Client: What is the starting design, and how does it sit on its target?

Consultant: It is a nanobody against the ribonuclease P protein component from Cycloclasticus.

Target: MLTVLARKKNLSGARLGLAIAKKNVKRAVKRNAIKRVVRESFRQQKEHLSGYDFVILCRHKAASASKKELATSINRHWIRFMKSE

Starting nanobody: QVQLVESGGGLVQAGGSLRLSCAASGRIDSNLIRGWFRQAQGKEREFVATINGGGTGTYYTNSVKGRFTISRDDATNTVYLQMNSLKPEDTAIYYCAASKWFAVDPSEWEDVVEYWGQGTQVTVSS

Modelled complex:
Amino acid sequence: MLTVLARKKNLSGARLGLAIAKKNVKRAVKRNAIKRVVRESFRQQKEHLSGYDFVILCRHKAASASKKELATSINRHWIRFMKSE
Amino acid sequence: QVQLVESGGGLVQAGGSLRLSCAASGRIDSNLIRGWFRQAQGKEREFVATINGGGTGTYYTNSVKGRFTISRDDATNTVYLQMNSLKPEDTAIYYCAASKWFAVDPSEWEDVVEYWGQGTQVTVSS
Repeated sequence: MLTVLARKKNLSGARLGLAIAKKNVKRAVKRNAIKRVVRESFRQQKEHLSGYDFVILCRHKAASASKKELATSINRHWIRFMKSE
Repeated sequence: QVQLVESGGGLVQAGGSLRLSCAASGRIDSNLIRGWFRQAQGKEREFVATINGGGTGTYYTNSVKGRFTISRDDATNTVYLQMNSLKPEDTAIYYCAASKWFAVDPSEWEDVVEYWGQGTQVTVSS
């Protein structure tokens, strides 16, 4: 559904990029809904994500996912990241 | 352009050890995430281990934890996989990989790998 990529940066803060390809999510309304869910989840976790840049990729399955499913997916990735870093 | 070259594969008895090496040619950024995948005959390629730039973050698939150790030498642009307590099920072609990004879920990293080696065969006999 969602893939979270990360790379270490030198210092403070965390940055978020979104790569929501039209080929995977054709409707602009859906792409914007995904962006809002991801950005809100990132905002809630940002203090714990400092020192890294992130890129969120949408897989094709994201086009049919509910807001709840998307939020569950992205939050699971943040939890996994924080446990390993 | 970067090329990755694996070495150190071979035949070993169960319980034995091998150390794989992956040398990178060209100017490679020391911040690249490096790692290893393997593919047994008739199976899909699977993630084995990864090490981030700077060497502080390592991840292993569950079946190799405690037996395999990934390390890197940034001066030589080389990544190593020390494989101990080898089992017949570790038999596979081992590929090294490099990418600017790591996937937070390591099972998803294959789709974003930018550079692949050609592979080295590891065969573990009983």

Numbering runs sequentially along each chain, without an antibody scheme. The binder's CDR3 lies along a target strand, with F102 and V104 forming backbone hydrogen bonds to target A6 and V4. Binder W101 covers the neighboring sheet, while Y59 in CDR2 reaches the target's C-terminus. All structures and outcomes here are a model's predictions, plausible but untested. Each round is compared with the template, the best design so far.

Client: Round one makes T56I, Y59L, A103T and D111Y. T56 grazes target K8, Y59 hydrogen-bonds to S84 and E85, A103 grazes V4 and L5, and D111 forms a salt bridge with R59.

Consultant: It ranks far lower, with no reliable pose. Losing those polar partners may matter, but no mutation is isolated.

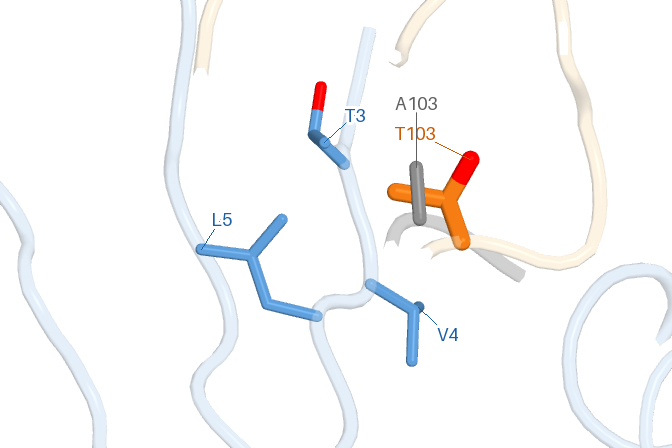
A103T beside target T3, V4 and L5, with old side chains gray, new ones orange and target residues blue. Throughout, dashed lines are the polar contacts of just the one model drawn; only those that persist from model to model count as bonds in the text.

Client: What about V104Q? Besides its backbone bond, the valine rests against target V4, H77, R80 and F81.

Consultant: Predicted affinity is far lower, and the complex is uncertain. A polar amide probably suits this largely nonpolar pocket between strand and helix poorly.

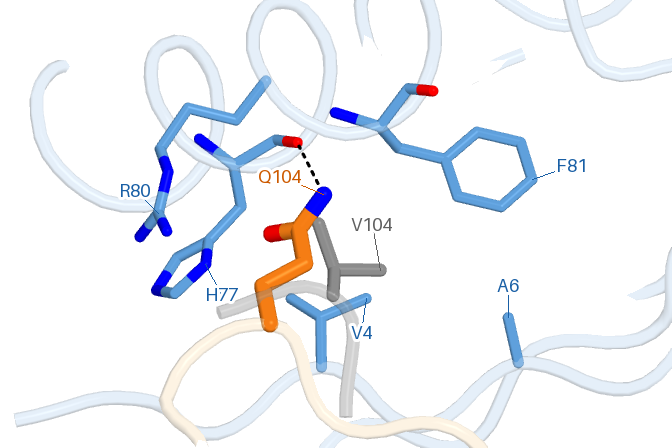
V104Q with target V4, H77, R80 and F81.

Client: Next come W101H, D105E, E108S and D111E. W101 covers target L5 to R7 and D53 to V55, D105 brushes H77 and R80, E108 hydrogen-bonds to T3 and H77, and D111 pairs with R59.

Consultant: The set is predicted to weaken binding greatly, leaving no trustworthy pose. Histidine offers less surface than tryptophan, though the other mutations could contribute.

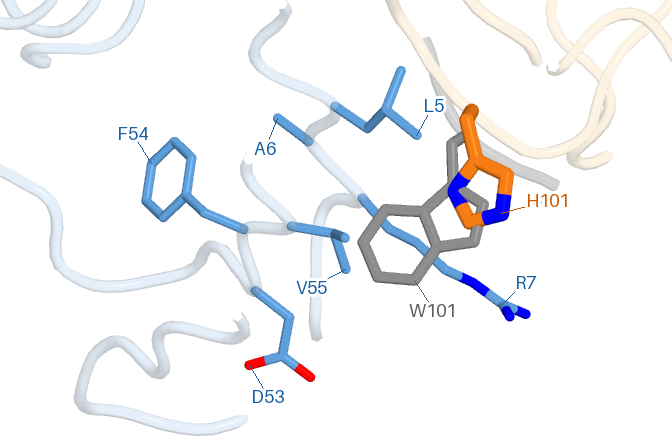
W101H against target L5 to R7 and D53 to V55.

Client: And G57N, where the glycine has no lasting target contact?

Consultant: It ranks about level, so the template stays. The asparagine hydrogen-bonds to target E85, perhaps too near solvent to gain much.

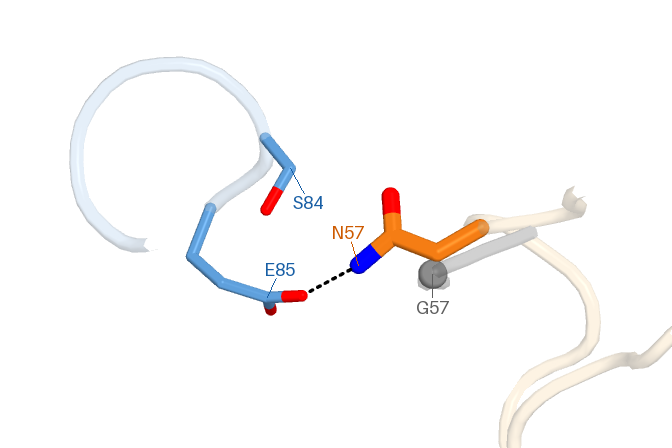
G57N near target S84 and E85.

Client: Round five combines G53A, K100L, F102P and E108D. G53 has no steady partner, K100 grazes target R7, F102 contacts A6 and Y52, and E108 bonds to T3 and H77.

Consultant: This ranks much lower and has no dependable pose. Proline lacks a backbone NH and could disrupt pairing with target A6, but it is not tested alone.

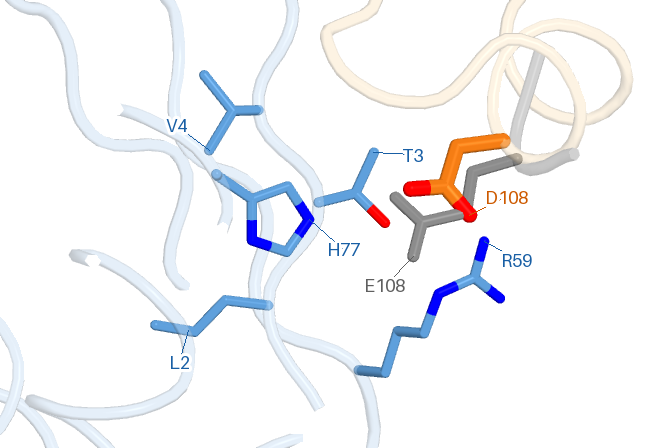
E108D, overlaid on the earlier design's pose, near target T3, R59 and H77.

Client: How about K100S, F102W, A103E and D111Y? The originals meet target R7, A6 and Y52, V4 and L5, and R59, respectively.

Consultant: They are expected to reduce affinity sharply, and the placement is unresolved. Crowding along the strand or the missing salt bridge could be responsible.

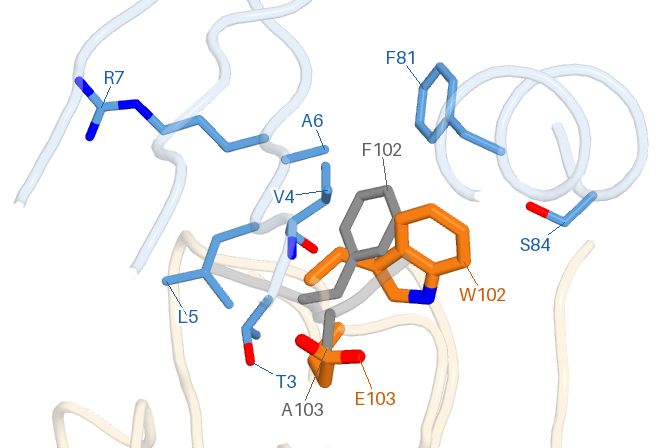
F102W and A103E along target T3 to R7.

Client: Then K100Y, W101E, F102V and E108S? These replace residues touching target R7, the sheet around L5 and V55, A6 and Y52, and T3 and H77.

Consultant: Predicted affinity is much lower, with no clear pose. Removing both central aromatics plausibly strips away much of the packing.

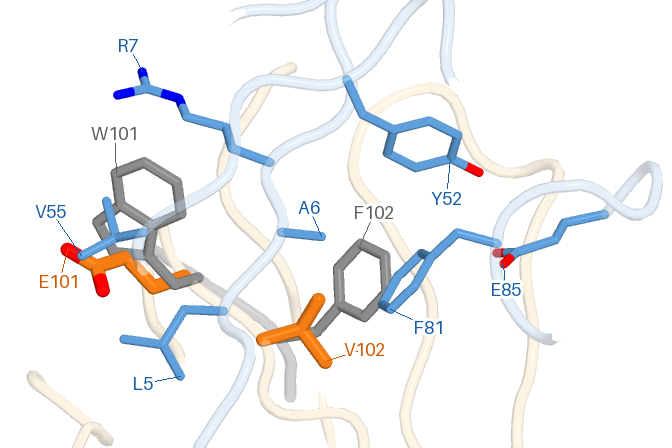
F102V and W101E near target L5, A6, Y52 and V55.

Client: Round eight has W101Y, F102V, V104T and D111Y, altering the sheet cover, the contact with target A6 and Y52, the pocket by F81, and the bridge to R59.

Consultant: It ranks far lower, without a convincing pose. Smaller or more polar side chains may fit worse, but their effects cannot be separated.

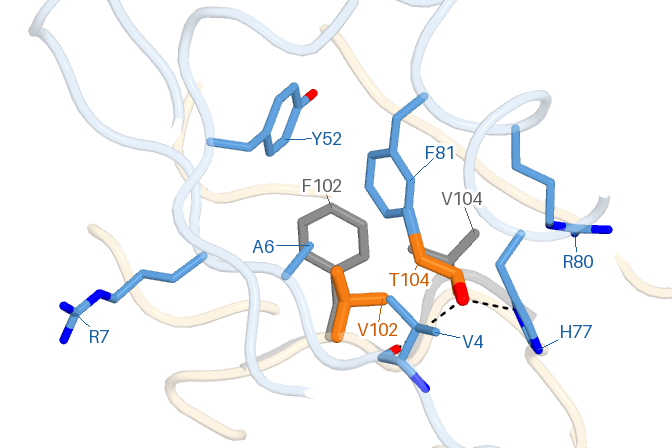
V104T and F102V near target V4, A6, Y52 and F81.

Client: What does V112A do? The valine leans on target L5.

Consultant: It is predicted to strengthen binding greatly and becomes the template. Alanine still touches L5, and binder K100 now packs against R7, although E108 loses T3. A smaller side chain may let the loop settle closer.

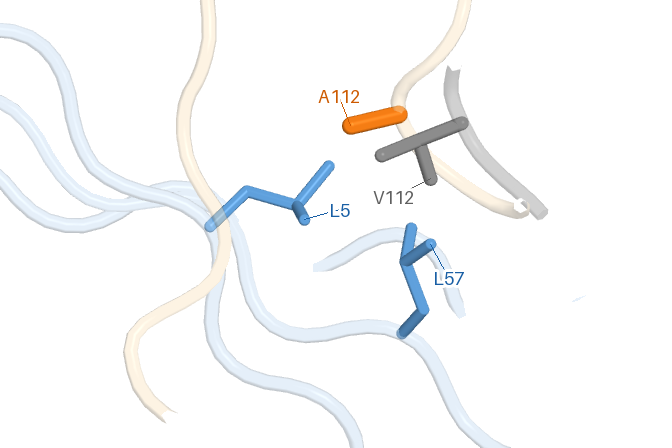
V112A beside target L5 and L57.

Client: And A112L, at that same contact with target L5?

Consultant: Predicted affinity is far lower. Leucine keeps L5, and hydrogen bonds appear to target Y52, R80 and T3, but the K100 packing, E108's bond to H77 and the D111 salt bridge disappear. The extra bulk seems to shift the binder, so alanine stays.

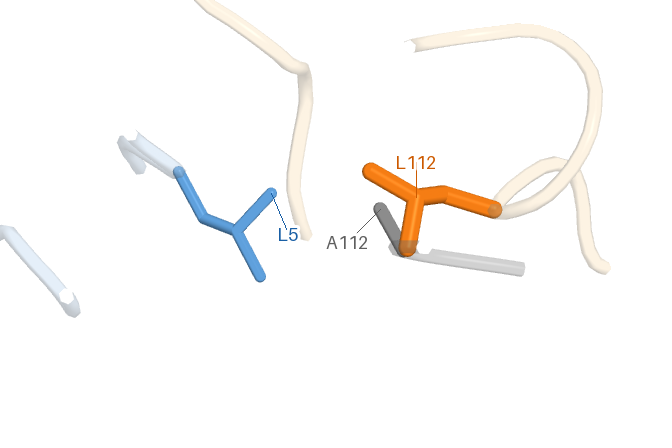
A112L beside target L5.

Client: Round eleven brings N52S, K100L, D105Q and W109F. K100 lies against the similarly charged target R7, D105 against R80, and N52 and W109 have no steady contacts.

Consultant: It ranks higher, and all four mutations enter the template. L100 packs against R7 without charge repulsion, and Q105 hydrogen-bonds to R80. Binder F102 gains E85, while E108 trades its H77 bond for T3. Any of these could help; S52 and F109 still lack steady contacts.

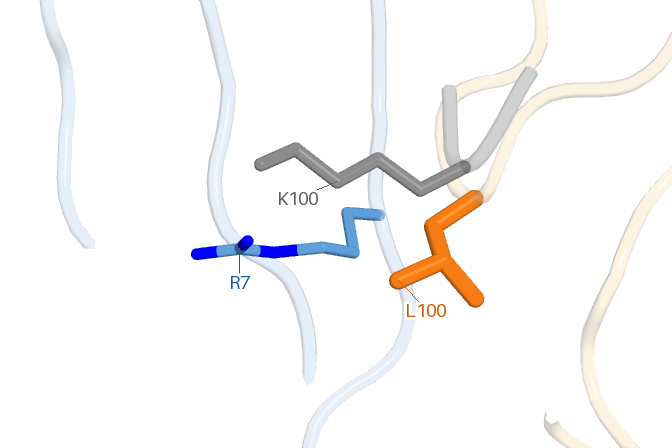
K100L beside target R7.

Client: What about E108D alone? The glutamate hydrogen-bonds to target T3 and rests against it.

Consultant: Predicted affinity is essentially unchanged, and E108 stays. Aspartate keeps the packing and swaps the hydrogen bond for a salt bridge with target R59, apparently an even trade.

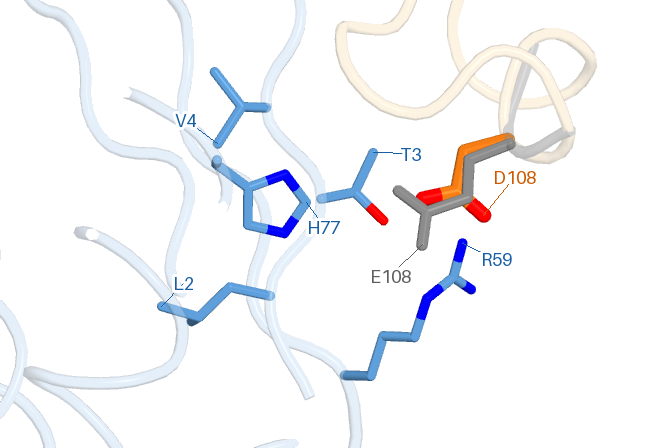
E108D near target T3 and R59.

Client: Next are L100M, A103S, V104I and D111E. L100 meets target R7, A103 skims V4 and L5, V104 fills its pocket, and D111 now engages T3, L57 and R59.

Consultant: The combination ranks lower. M100 keeps R7 and S103 only brushes the strand. I104 exchanges H77 for F54, and E111 retains the salt bridge but loses the hydrogen bond to T3. Binder F102 also loses E85, and Q105 its bond to R80. The larger side chains may nudge the loop outward.

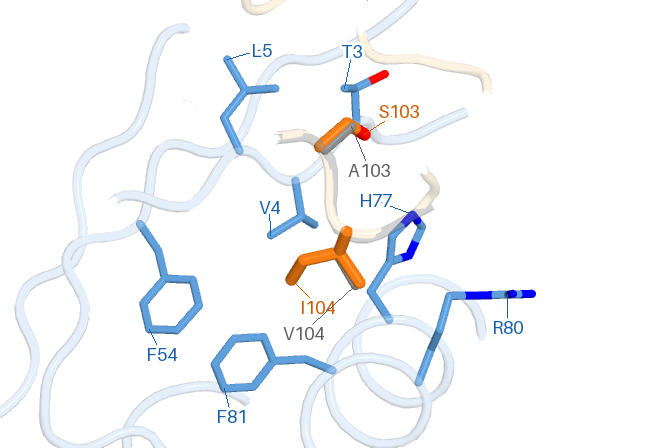
V104I and A103S near target V4, L5, F54 and F81.

Client: And L100K, A103G, V104N and A112M, replacing contacts with target R7, V4 and L5, the F81 pocket, and L5?

Consultant: These are expected to reduce affinity greatly, and no credible pose emerges. A polar 104 and a bulky 112 echo earlier single mutations, so both are suspects.

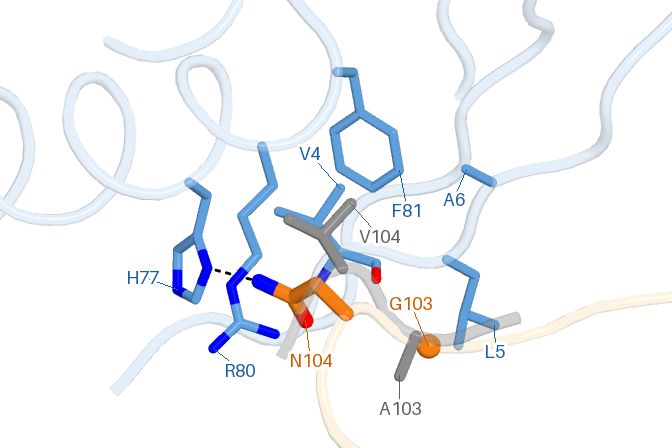
V104N and A103G near target V4, L5 and F81.

Client: Round fifteen is P106D. The proline makes no sustained target contact.

Consultant: It ranks lower. Aspartate finds no partner either, and binder D111 loses its hydrogen bond to target T3. Direct contacts explain little here; proline may help hold the loop's shape.

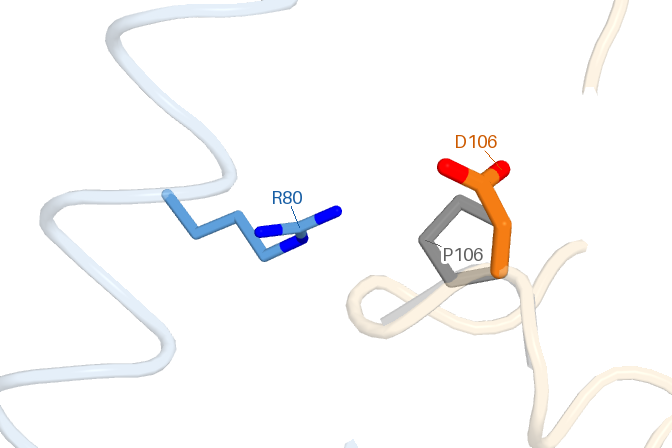
P106D with target R80.

Client: How does V104R fare, replacing the valine set against target V4, H77, R80 and F81?

Consultant: It is predicted to weaken binding severely. Arginine only grazes V4, R80, F81 and S84, and the backbone bond is gone. Binder F102 trades E85 for R7, while L100 loses R7 and Q105 its bond to R80. A long, positive side chain probably cannot fit beside R80.

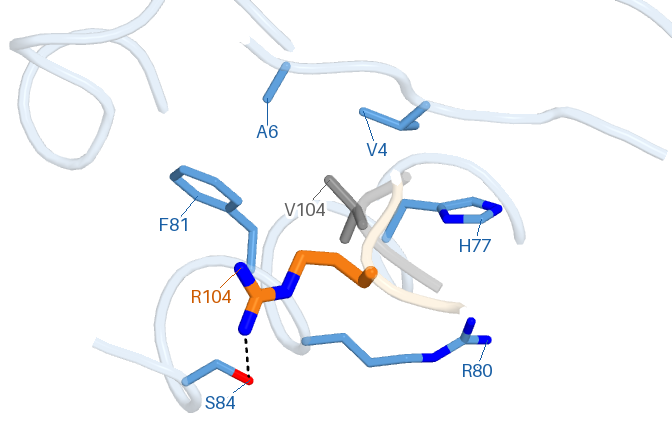
V104R near target V4, R80, F81 and S84.

Client: And A103V? The alanine lightly touches target V4 and L5.

Consultant: Predicted affinity is much lower. Valine packs against L5, but binder F102 loses E85 and Q105 its bond to R80. Added bulk between the two backbone-bonded residues may displace the loop.

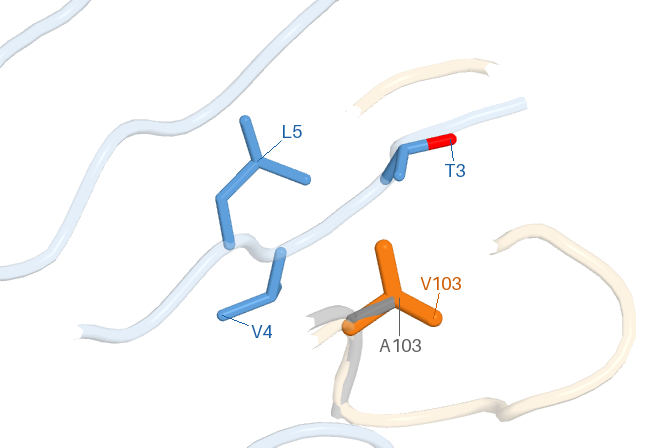
A103V beside target T3, V4 and L5.

Client: Round eighteen makes Y59M, L100F, E108T and D111N. Y59 now has no steady contact, L100 meets target R7, E108 bonds to T3, and D111 engages T3, L57 and R59.

Consultant: It ranks far lower. M59 has no partner, and F100, T108 and N111 merely graze the target. The salt bridge and the hydrogen bonds to T3 and R80 vanish. Removing both acids near target R59 may contribute.

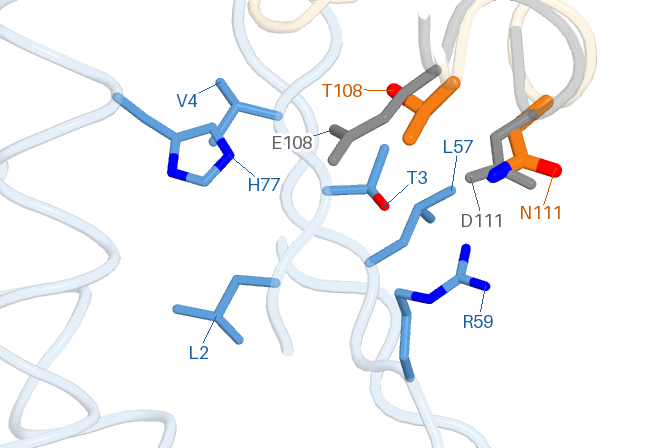
D111N and E108T near target T3, L57 and R59.

Client: What about L100I, F102Y, A103Y and D111E? L100 touches target R7; F102 meets A6, Y52, F81 and E85; A103 skims V4 and L5; and D111 holds T3, L57 and R59.

Consultant: They are expected to reduce affinity greatly, leaving the pose uncertain. Tyrosine at 103 may crowd the strand, though it is not isolated.

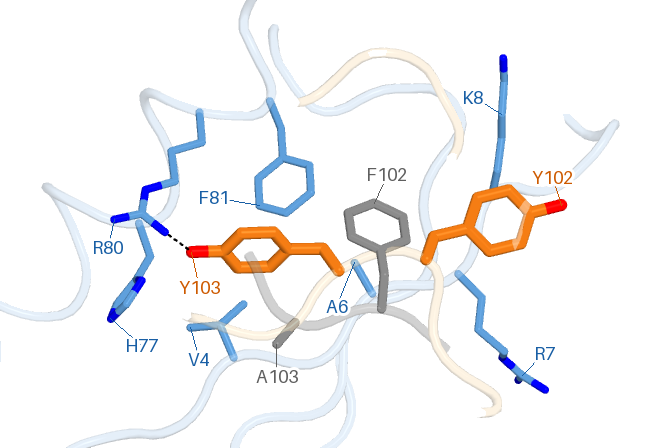
F102Y and A103Y near target V4, A6, R7 and F81.

Client: Which design is best overall?

Consultant: The round eleven template, carrying N52S, K100L, D105Q, W109F and V112A. It ranks far higher than the start, and its interface is predicted with confidence.

Final nanobody: QVQLVESGGGLVQAGGSLRLSCAASGRIDSNLIRGWFRQAQGKEREFVATISGGGTGTYYTNSVKGRFTISRDDATNTVYLQMNSLKPEDTAIYYCAASLWFAVQPSEFEDAVEYWGQGTQVTVSS

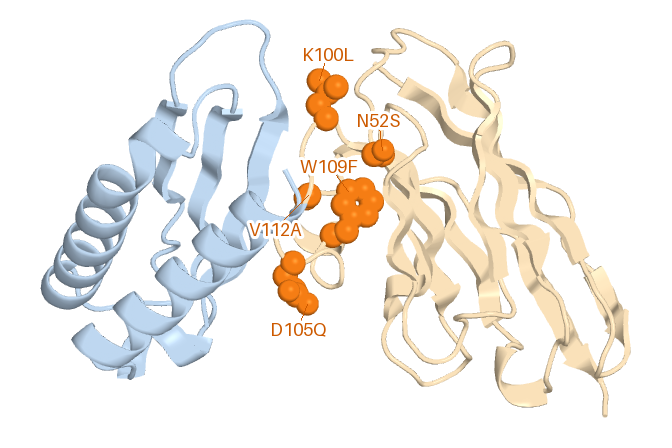
The final complex, with the target pale blue, the binder pale orange and side chains differing from the start as orange spheres.

Client: So what does this target want from a binder?

Consultant: The predictions favor a CDR3 whose backbone pairs with target V4 and A6, supported by aromatics at binder 101 and 102, although those two are only ever changed alongside others. They favor compact, nonpolar valine at 104, alanine at 103 and 112, and proline at 106. Around that core, they favor acids at 108 and 111 near target T3 and R59, with leucine at 100 against R7 and glutamine at 105 against R80, both supported only as part of a set. They disfavor polar or charged side chains at 104 and extra bulk at 103 or 112, even where it brings new contacts.